# Shaping a minibinder against ribosomal protein uS8c

The target is uS8c, a protein of the small subunit of the chloroplast ribosome in flowering plants (Mesangiospermae). The site of interest combines loops with parts of helices and strands, and offers a mix of nonpolar surface, exposed backbone and charged side chains.

Target sequence: MGRRILNDALRTMVNADRRGKATALLQPISGVMVSFLNIMKHRGYIKNFEVIDPHRVGKINVELHGRIKDCKALTYRQDLRAKEIEQYRIRMLPTRQWGYVVVTTPNGVLDHEEAIRQNVGGQVLGYFH

The binder is a helical miniprotein of 89 residues.

Starting sequence: DLRRLLRRILARIFRYGRPILDELFDDDDDDAEMQRYFNFNFRYWFRRLGRRYGLSDDEYSDLQERAWRFFRRNKDADDEDEFLRRFDQ

Here is the predicted structure of the unmutated complex.
């Protein structure tokens, strides 16, 4: 799987949401993709999602409600120490109130608020707003 | 006891780090990149679980390298229980 595959799937979802569609079908599935979507659901940017037929190629059906302005996965490695997360967030996101940076950390895939709270760094996976 | 500490650290890295290594590091990445990611995770967990062990820099480096060698050889385990069974032997 790779960062490019994840980014392509996220673009599919954003394009569907921008066109006002109720759902988007993402494939191929990965554990990292599920983790990213869980964060988006928790933060209210998607309504829900479900994994379909995981024994084969597997697909994810995402329920949308028009709240995603943009969503990307980085296609390169960007490391952040815990103390660098806030500066990175300010640089990459348009406002303090909206949007999240998603980070792969030793304690799991976290958004920047949770990573700061846990005082843990890692590699940036992507962002959404 | 350092063996017990290693067991705890390796369990955490298997649980949280192995999925990242499998999914976000492709076949073209060399062992050095993967080892760097492992070492970052190892340092994180050592600080949290091993703080009472006053290891010298050399002792720490030896422990970390031994942990990496075990992890690299055994990251193909089907689940955490099997991974830890291999460590216990």
């Amino acid at each position: 799987m790779g960062r490019r595959i994840l980014n392509d799937a996220l673009r599919t979802m954003v394009n569907a949401d921008r066109r006002g569609k109720a759902t988007a079908l993402l494939q191929p599935i990965s554990g990292v993709m599920v983790s990213f979507l869980n964060i988006m659901k928790h933060r209210g940017y998607i309504k829900n999602f479900e994994v379909i037929d995981p024994h084969r190629v597997g697909k994810i059906n995402v329920e949308l409600h028009g709240r995603i302005k943009d969503c990307k996965a980085l296609t390169y490695r960007q490391d952040l120490r815990a103390k660098e997360i806030e500066q990175y967030r300010i640089r990459m996101l348009p406002t303090r109130q909206w949007g999240y940076v998603v980070v792969t950390t030793p304690n799991g895939v976290l958004d920047h608020e949770e990573a700061i709270r846990q005082n843990v760094g890692g590699q940036v996976l992507g962002y959404f707003h | 006891d350092l063996r017990r500490l290693l067991r705890r650290i390796l369990a955490r890295i298997f649980r949280y780090g192995r999925p990242i290594l499998d999914e976000l590091f492709d076949d073209d990445d060399d062992d050095a990149e993967m080892q760097r990611y492992f070492n970052f995770n190892f340092r994180y967990w050592f600080r949290r679980l091993g703080r009472r062990y006053g290891l010298s820099d050399d002792e720490y480096s030896d422990l970390q390298e031994r942990a990496w060698r075990f992890f690299r050889r055994n990251k193909d385990a089907d689940d955490e229980d099997e991974f830890l069974r291999r460590f216990d032997q």

Nothing here comes from a measurement; every structure and every outcome is a computed prediction. Each mutant is built on, and compared with, the best design so far, which we call the baseline.

## The two helices facing the target

The first mutant is E23K/Y37L. On the binder's helix 1, E23 hydrogen bonds to target S30 and the backbone of G31 and V32, and rests against V32. On helix 2, Y37 lies against target Q123.

Grafting the pair onto the baseline is predicted to loosen its grip severely. No reliable bound arrangement emerges, so there are no new contacts to inspect. Reversing a charge and removing an aromatic ring could each hurt, and this mutant cannot separate them.

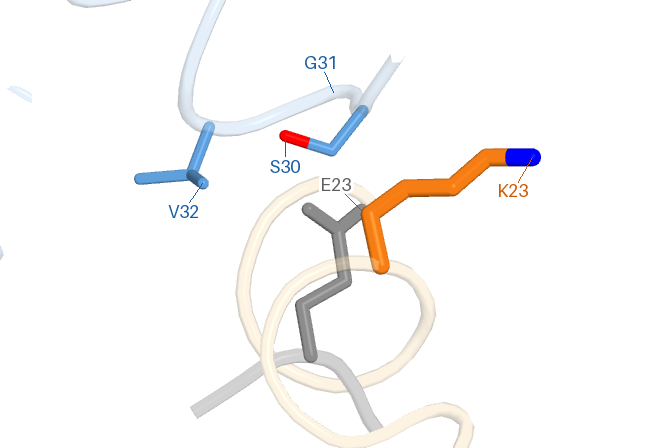
E23K beside target S30, G31 and V32, with the old side chain in gray, the new one in orange and target residues in blue. The close-ups each come from a single predicted structure, whose polar contacts are dashed; the discussion ignores those that don't recur across predictions.

S61E changes a serine on binder helix 3 that has no lasting contact with the target. When assessed, the mutant is predicted to perform like the baseline. The glutamate finds no steady partner either, which probably explains the indifference, and S61 stays.

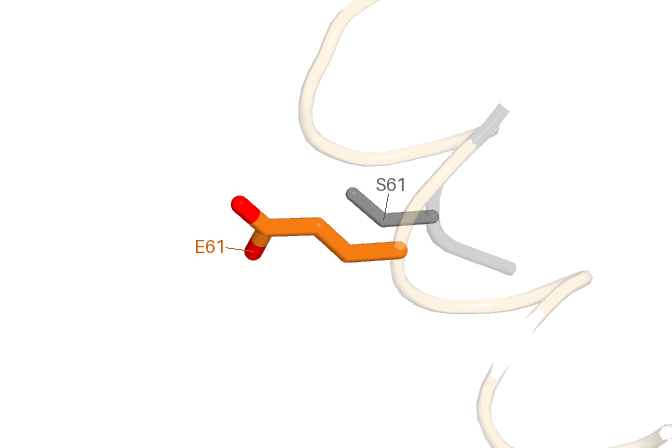
S61E, with no target residue near enough to be drawn.

N41T/Y44H alters helix 2, where N41 touches target P106 and Y44 covers both P106 and V120. For target binding, the computed result is a large loss relative to the baseline. The mutant cannot be placed with confidence. A smaller, more polar ring may cover this nonpolar patch poorly, and branched threonine may sit awkwardly in the helix, but either could be responsible.

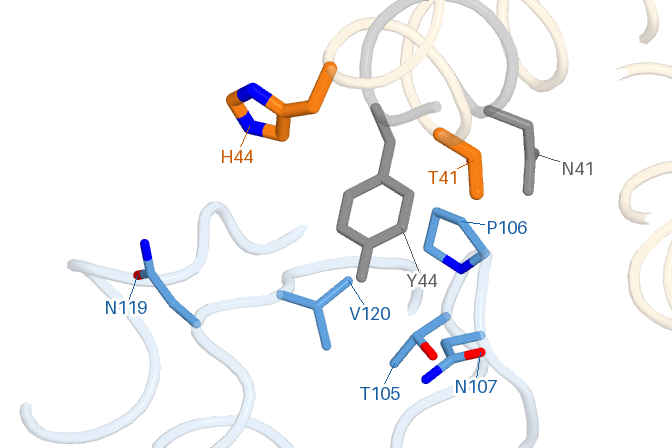
N41T/Y44H laid onto the earlier design's pose, near target T105, P106, N107 and V120.

F40R/W45Y involves the same region. Binder F40 lies on target P106, G121 and G122, while binder W45 meets P106 and N107. In silico, the pair should lower affinity, and the binding geometry becomes uncertain. Proline and glycine offer surfaces that broad rings cover well, so introducing a charge at one position or shrinking the ring at the other plausibly spoils the fit.

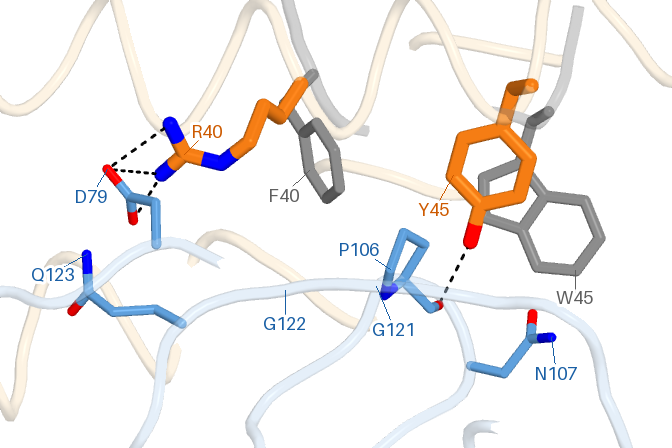
F40R/W45Y among target D79, P106, N107, G121, G122 and Q123.

E23L replaces only the binder glutamate that bonds to target S30, G31 and V32. Putting it into the baseline weakens the predicted grip and leaves no dependable model of the complex. Leucine could in principle lean on V32, but its side chain cannot form hydrogen bonds. This suggests that nonpolar contact alone is not enough here.

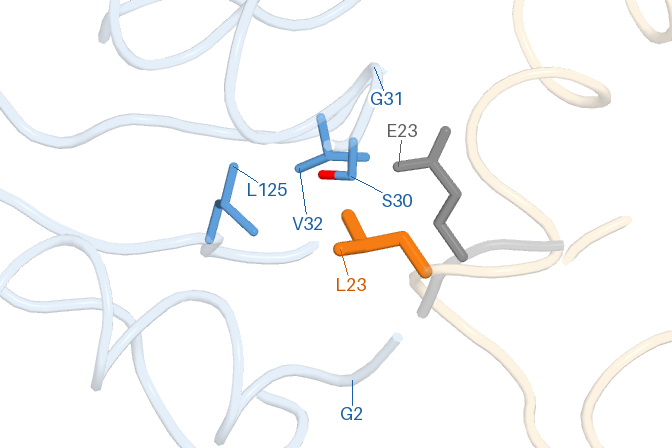
E23L laid onto the earlier design's pose, with target G2, S30, G31, V32 and L125.

E33L changes a helix 2 glutamate that only grazes target R77. On assessment, predicted binding matches the baseline. The leucine settles against R77, and nearby contacts shift: binder W45 gains a hydrogen bond to the target's P106 backbone, for example, while binder F40 loses touch with G121. The changes seem to balance out, and the mutation is not kept.

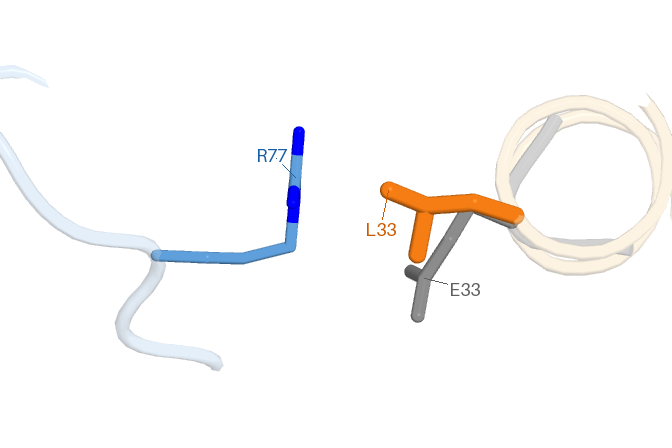
E33L next to target R77.

## Around the target's nonpolar patches

Y44S removes the binder ring that covers target P106 and V120. Modelled binding shows a large loss against the baseline, with no trustworthy placement of the binder. Because this is a single mutation, it points directly to the importance of Y44. Serine is probably too small and polar to span the two nonpolar side chains.

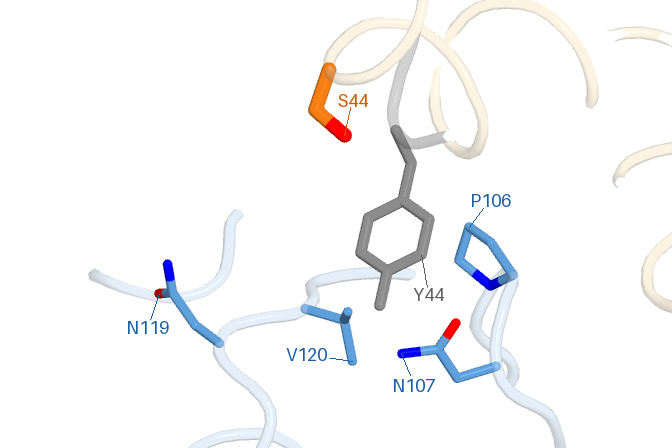
Y44S with target P106, N107, N119 and V120.

L24F enlarges a helix 1 leucine that nestles among target R3, V32 and L125. By computation, it should lower affinity sharply. No convincing complex is found, so the reason has to be inferred. Phenylalanine is hydrophobic too, but its rigid ring may not fit a space that suits a branched leucine.

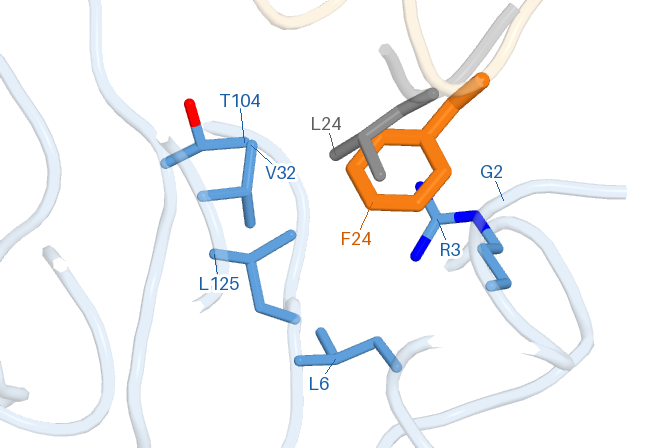
L24F surrounded by target G2, R3, L6, V32, T104 and L125.

## Near the target's G31 and R77

P19D/D31E changes a proline in binder helix 1 and an aspartate in binder helix 2, neither of which is in steady contact with the target. Once assessed, this mutant is predicted to outperform the baseline by a wide margin. It becomes the new baseline, and both mutations are carried forward.

The new D19 just brushes target G31 and V32, and binder E31 has no stable partner. Elsewhere, binder I20, E23 and E33 gain packing against target V32, S30 and R77, respectively. Binder L24 loses its contact with L125, W45 its packing on P106, and D29 its salt bridge to R77.

These contacts do not readily explain so large a gain. Proline disrupts helical hydrogen bonding, so replacing it may let helix 1 sit better, but neither mutation is tested alone.

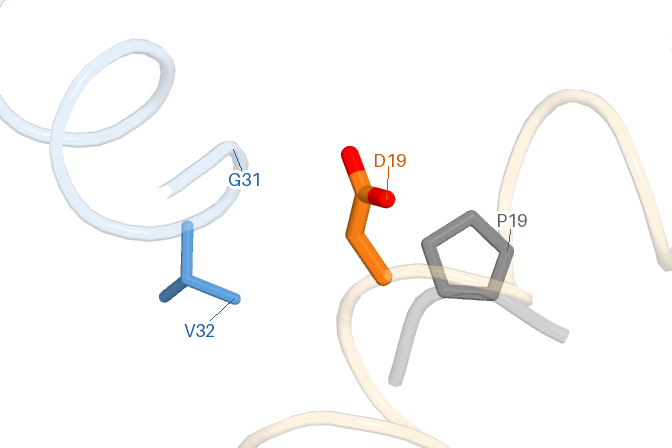
P19D near target G31 and V32.

E23D shortens the binder glutamate that now both bonds to and lies against target S30, besides engaging G31 and V32. The predicted result for binding is a loss relative to the new baseline. Aspartate keeps the backbone hydrogen bonds and the V32 contact but lets go of S30, and binder Y37 loses a bond to the target's T104 backbone. The charge is unchanged, so shorter reach is the likely problem.

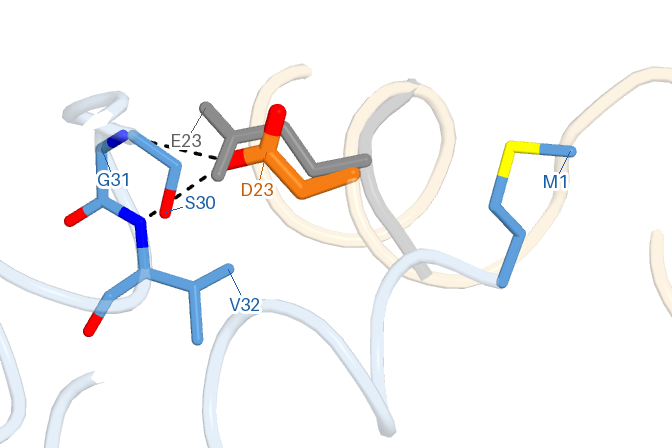
E23D with target M1, S30, G31 and V32.

E33K reverses the charge of a binder residue that now rests on target R77. In silico, it should reduce affinity greatly, and the binder no longer has a well-defined position. Leucine was tolerated here in the earlier baseline, so a negative charge does not seem essential. More likely, a positive lysine is repelled by the arginine.

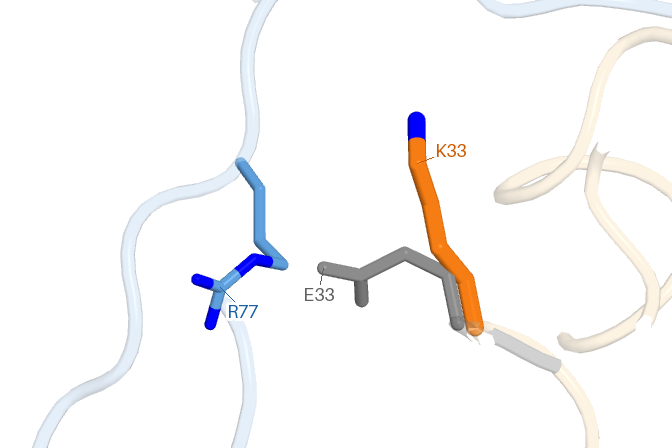
E33K laid onto the earlier design's pose, beside target R77.

L24Y/Y37M changes both contact helices. In this baseline, binder L24 touches target G2 and R3, while binder Y37 lies on Q123 and hydrogen bonds to the side chain and backbone of T104. Grafting in the pair loosens the modelled grip.

Y24 reaches target R3, V32 and L125, and M37 retains Q123 without the T104 bonds. Among other shifts, binder E33 gains a salt bridge to R3 and binder E23 loses its bond to S30. The missing hydrogen bonds could explain the decline, as could a bulky ring at position 24, in line with L24F.

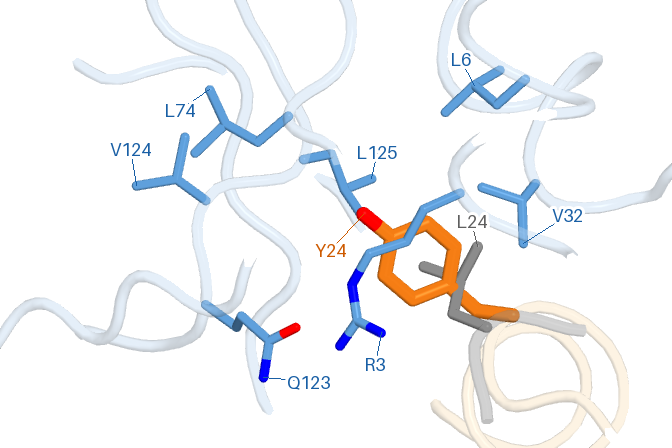
L24Y among target R3, L6, V32, L74, Q123 and L125.

E23Q swaps the binder's acid at target S30, G31 and V32 for a neutral amide of nearly the same size. Assessed against the baseline, it is predicted to bind far more weakly. Glutamine still touches S30 and bonds to the G31 and V32 backbone, but loses the S30 hydrogen bond and the packing on V32.

Target G31 and V32 sit at the start of a helix, where free backbone NH groups typically favor a negative charge. That would fit every substitution tried at position 23: lysine, leucine and glutamine lack the negative charge, while aspartate has it on too short a side chain.

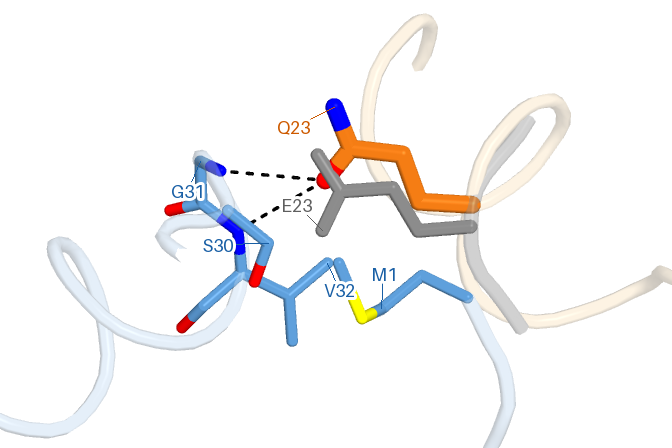
E23Q facing target M1, S30, G31 and V32.

## Along helix 2 and the loop before it

Y44R puts a long, charged side chain in place of the binder tyrosine over target P106 and V120. Computed binding falls far below the baseline, and no bound arrangement can be trusted. Taken with serine, and with histidine in the earlier double mutant, this suggests that the patch prefers a broad, mostly nonpolar ring. Length alone does not appear to substitute.

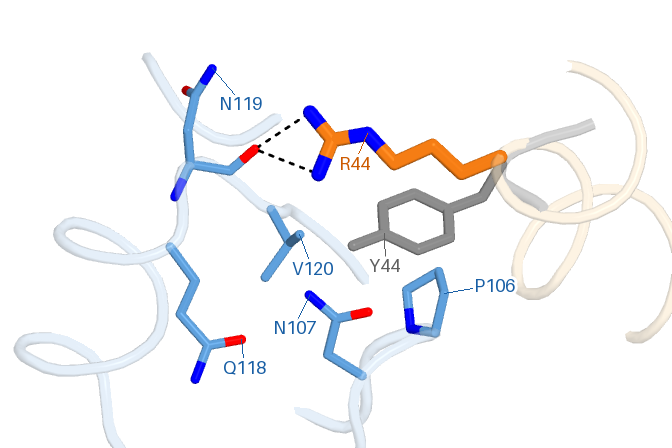
Y44R near target P106, N107, Q118, N119 and V120.

D26G removes a side chain from the binder loop that makes only glancing contact with target G2. In silico, it should leave affinity about the same. Glycine has no persistent contact, though binder I20 picks up target V109 and binder Y37 bonds to the T105 backbone. The aspartate apparently contributes little in this baseline, and the mutation is not adopted.

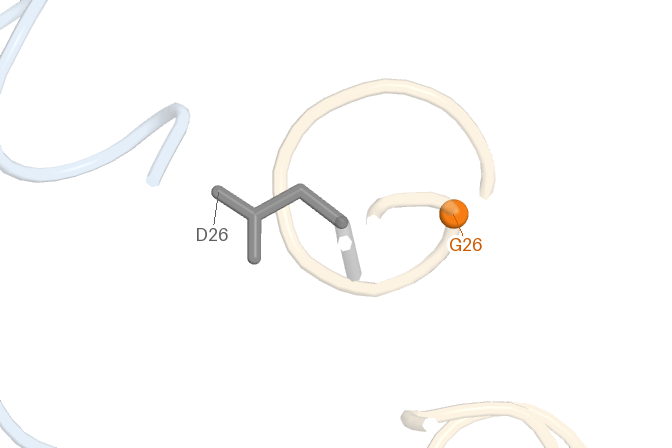
D26G, with the old binder laid onto the new pose and no target residue close enough to be drawn.

R36D reverses the charge of a helix 2 arginine that forms a salt bridge with target D79. Adding it to the baseline is expected to loosen the binder's hold. The aspartate pairs with target R77 instead, while binder E33 loses its contact with that arginine and binder Y16 gains one with P106. One salt bridge does not seem to replace the other, perhaps because the new acid also sits near the negative D79.

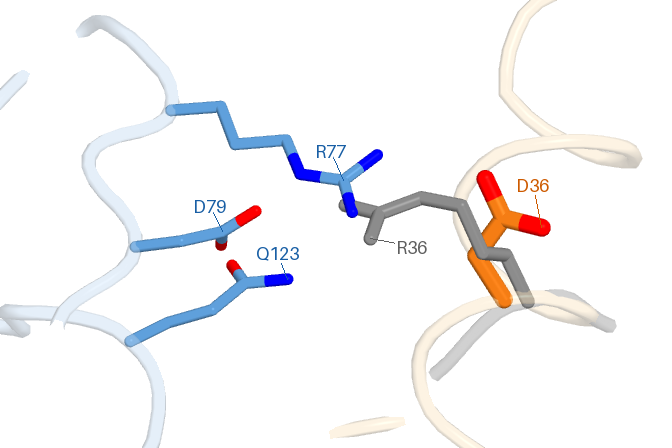
R36D with target R77, D79 and Q123.

N41S trims the helix 2 asparagine that lies against target P106. For target binding, the prediction is a large gain over the baseline, and the mutation is kept. Serine still touches P106. Over on helix 1, binder I20 trades target V32 for G108 and V109, and binder L24 regains L125.

A smaller residue may let both helices settle more snugly around the P106 loop. Threonine's extra methyl group might prevent that, although N41T was only tried together with Y44H.

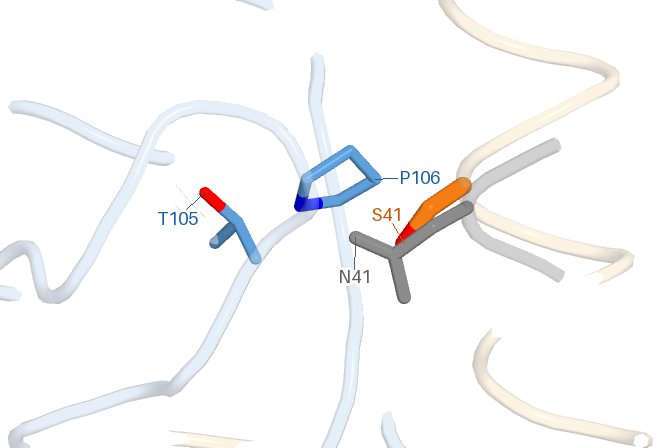
N41S beside target T105 and P106.

## The interface as a whole

The best design overall is P19D/D31E/N41S. It is predicted to bind far better than the starting design, and its interface is modelled with confidence.

Final sequence: DLRRLLRRILARIFRYGRDILDELFDDDDDEAEMQRYFNFSFRYWFRRLGRRYGLSDDEYSDLQERAWRFFRRNKDADDEDEFLRRFDQ

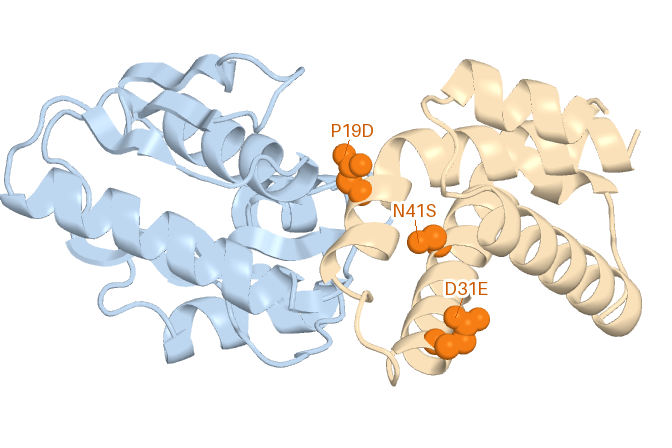
The final complex, with the target in pale blue, the binder in pale orange and the side chains that differ from the start as orange spheres.

On binder helix 1, the predictions favor glutamate at position 23, with the charge and reach to engage target S30 and the backbone of G31 and V32. Next to it they favor leucine at 24, against target V32 and L125. Aspartate in place of proline at 19 is supported as a pair with glutamate at binder position 31.

On helix 2, they favor a small serine at 41 amid aromatic rings that enclose the target's P106 loop. The case is clearest for Y44. F40, W45 and the hydrogen-bonding Y37 also look worth keeping, though each was changed only in a double mutant. Arginine at 36 suits target D79, and position 33 accepts glutamate or leucine beside target R77. Positions 26 and 61 tolerate the changes tried.

The predictions argue against neutralizing or shortening the binder's E23, putting a ring at 24, placing a positive charge at 33 or a negative one at 36, and trading Y44 for a small or charged side chain.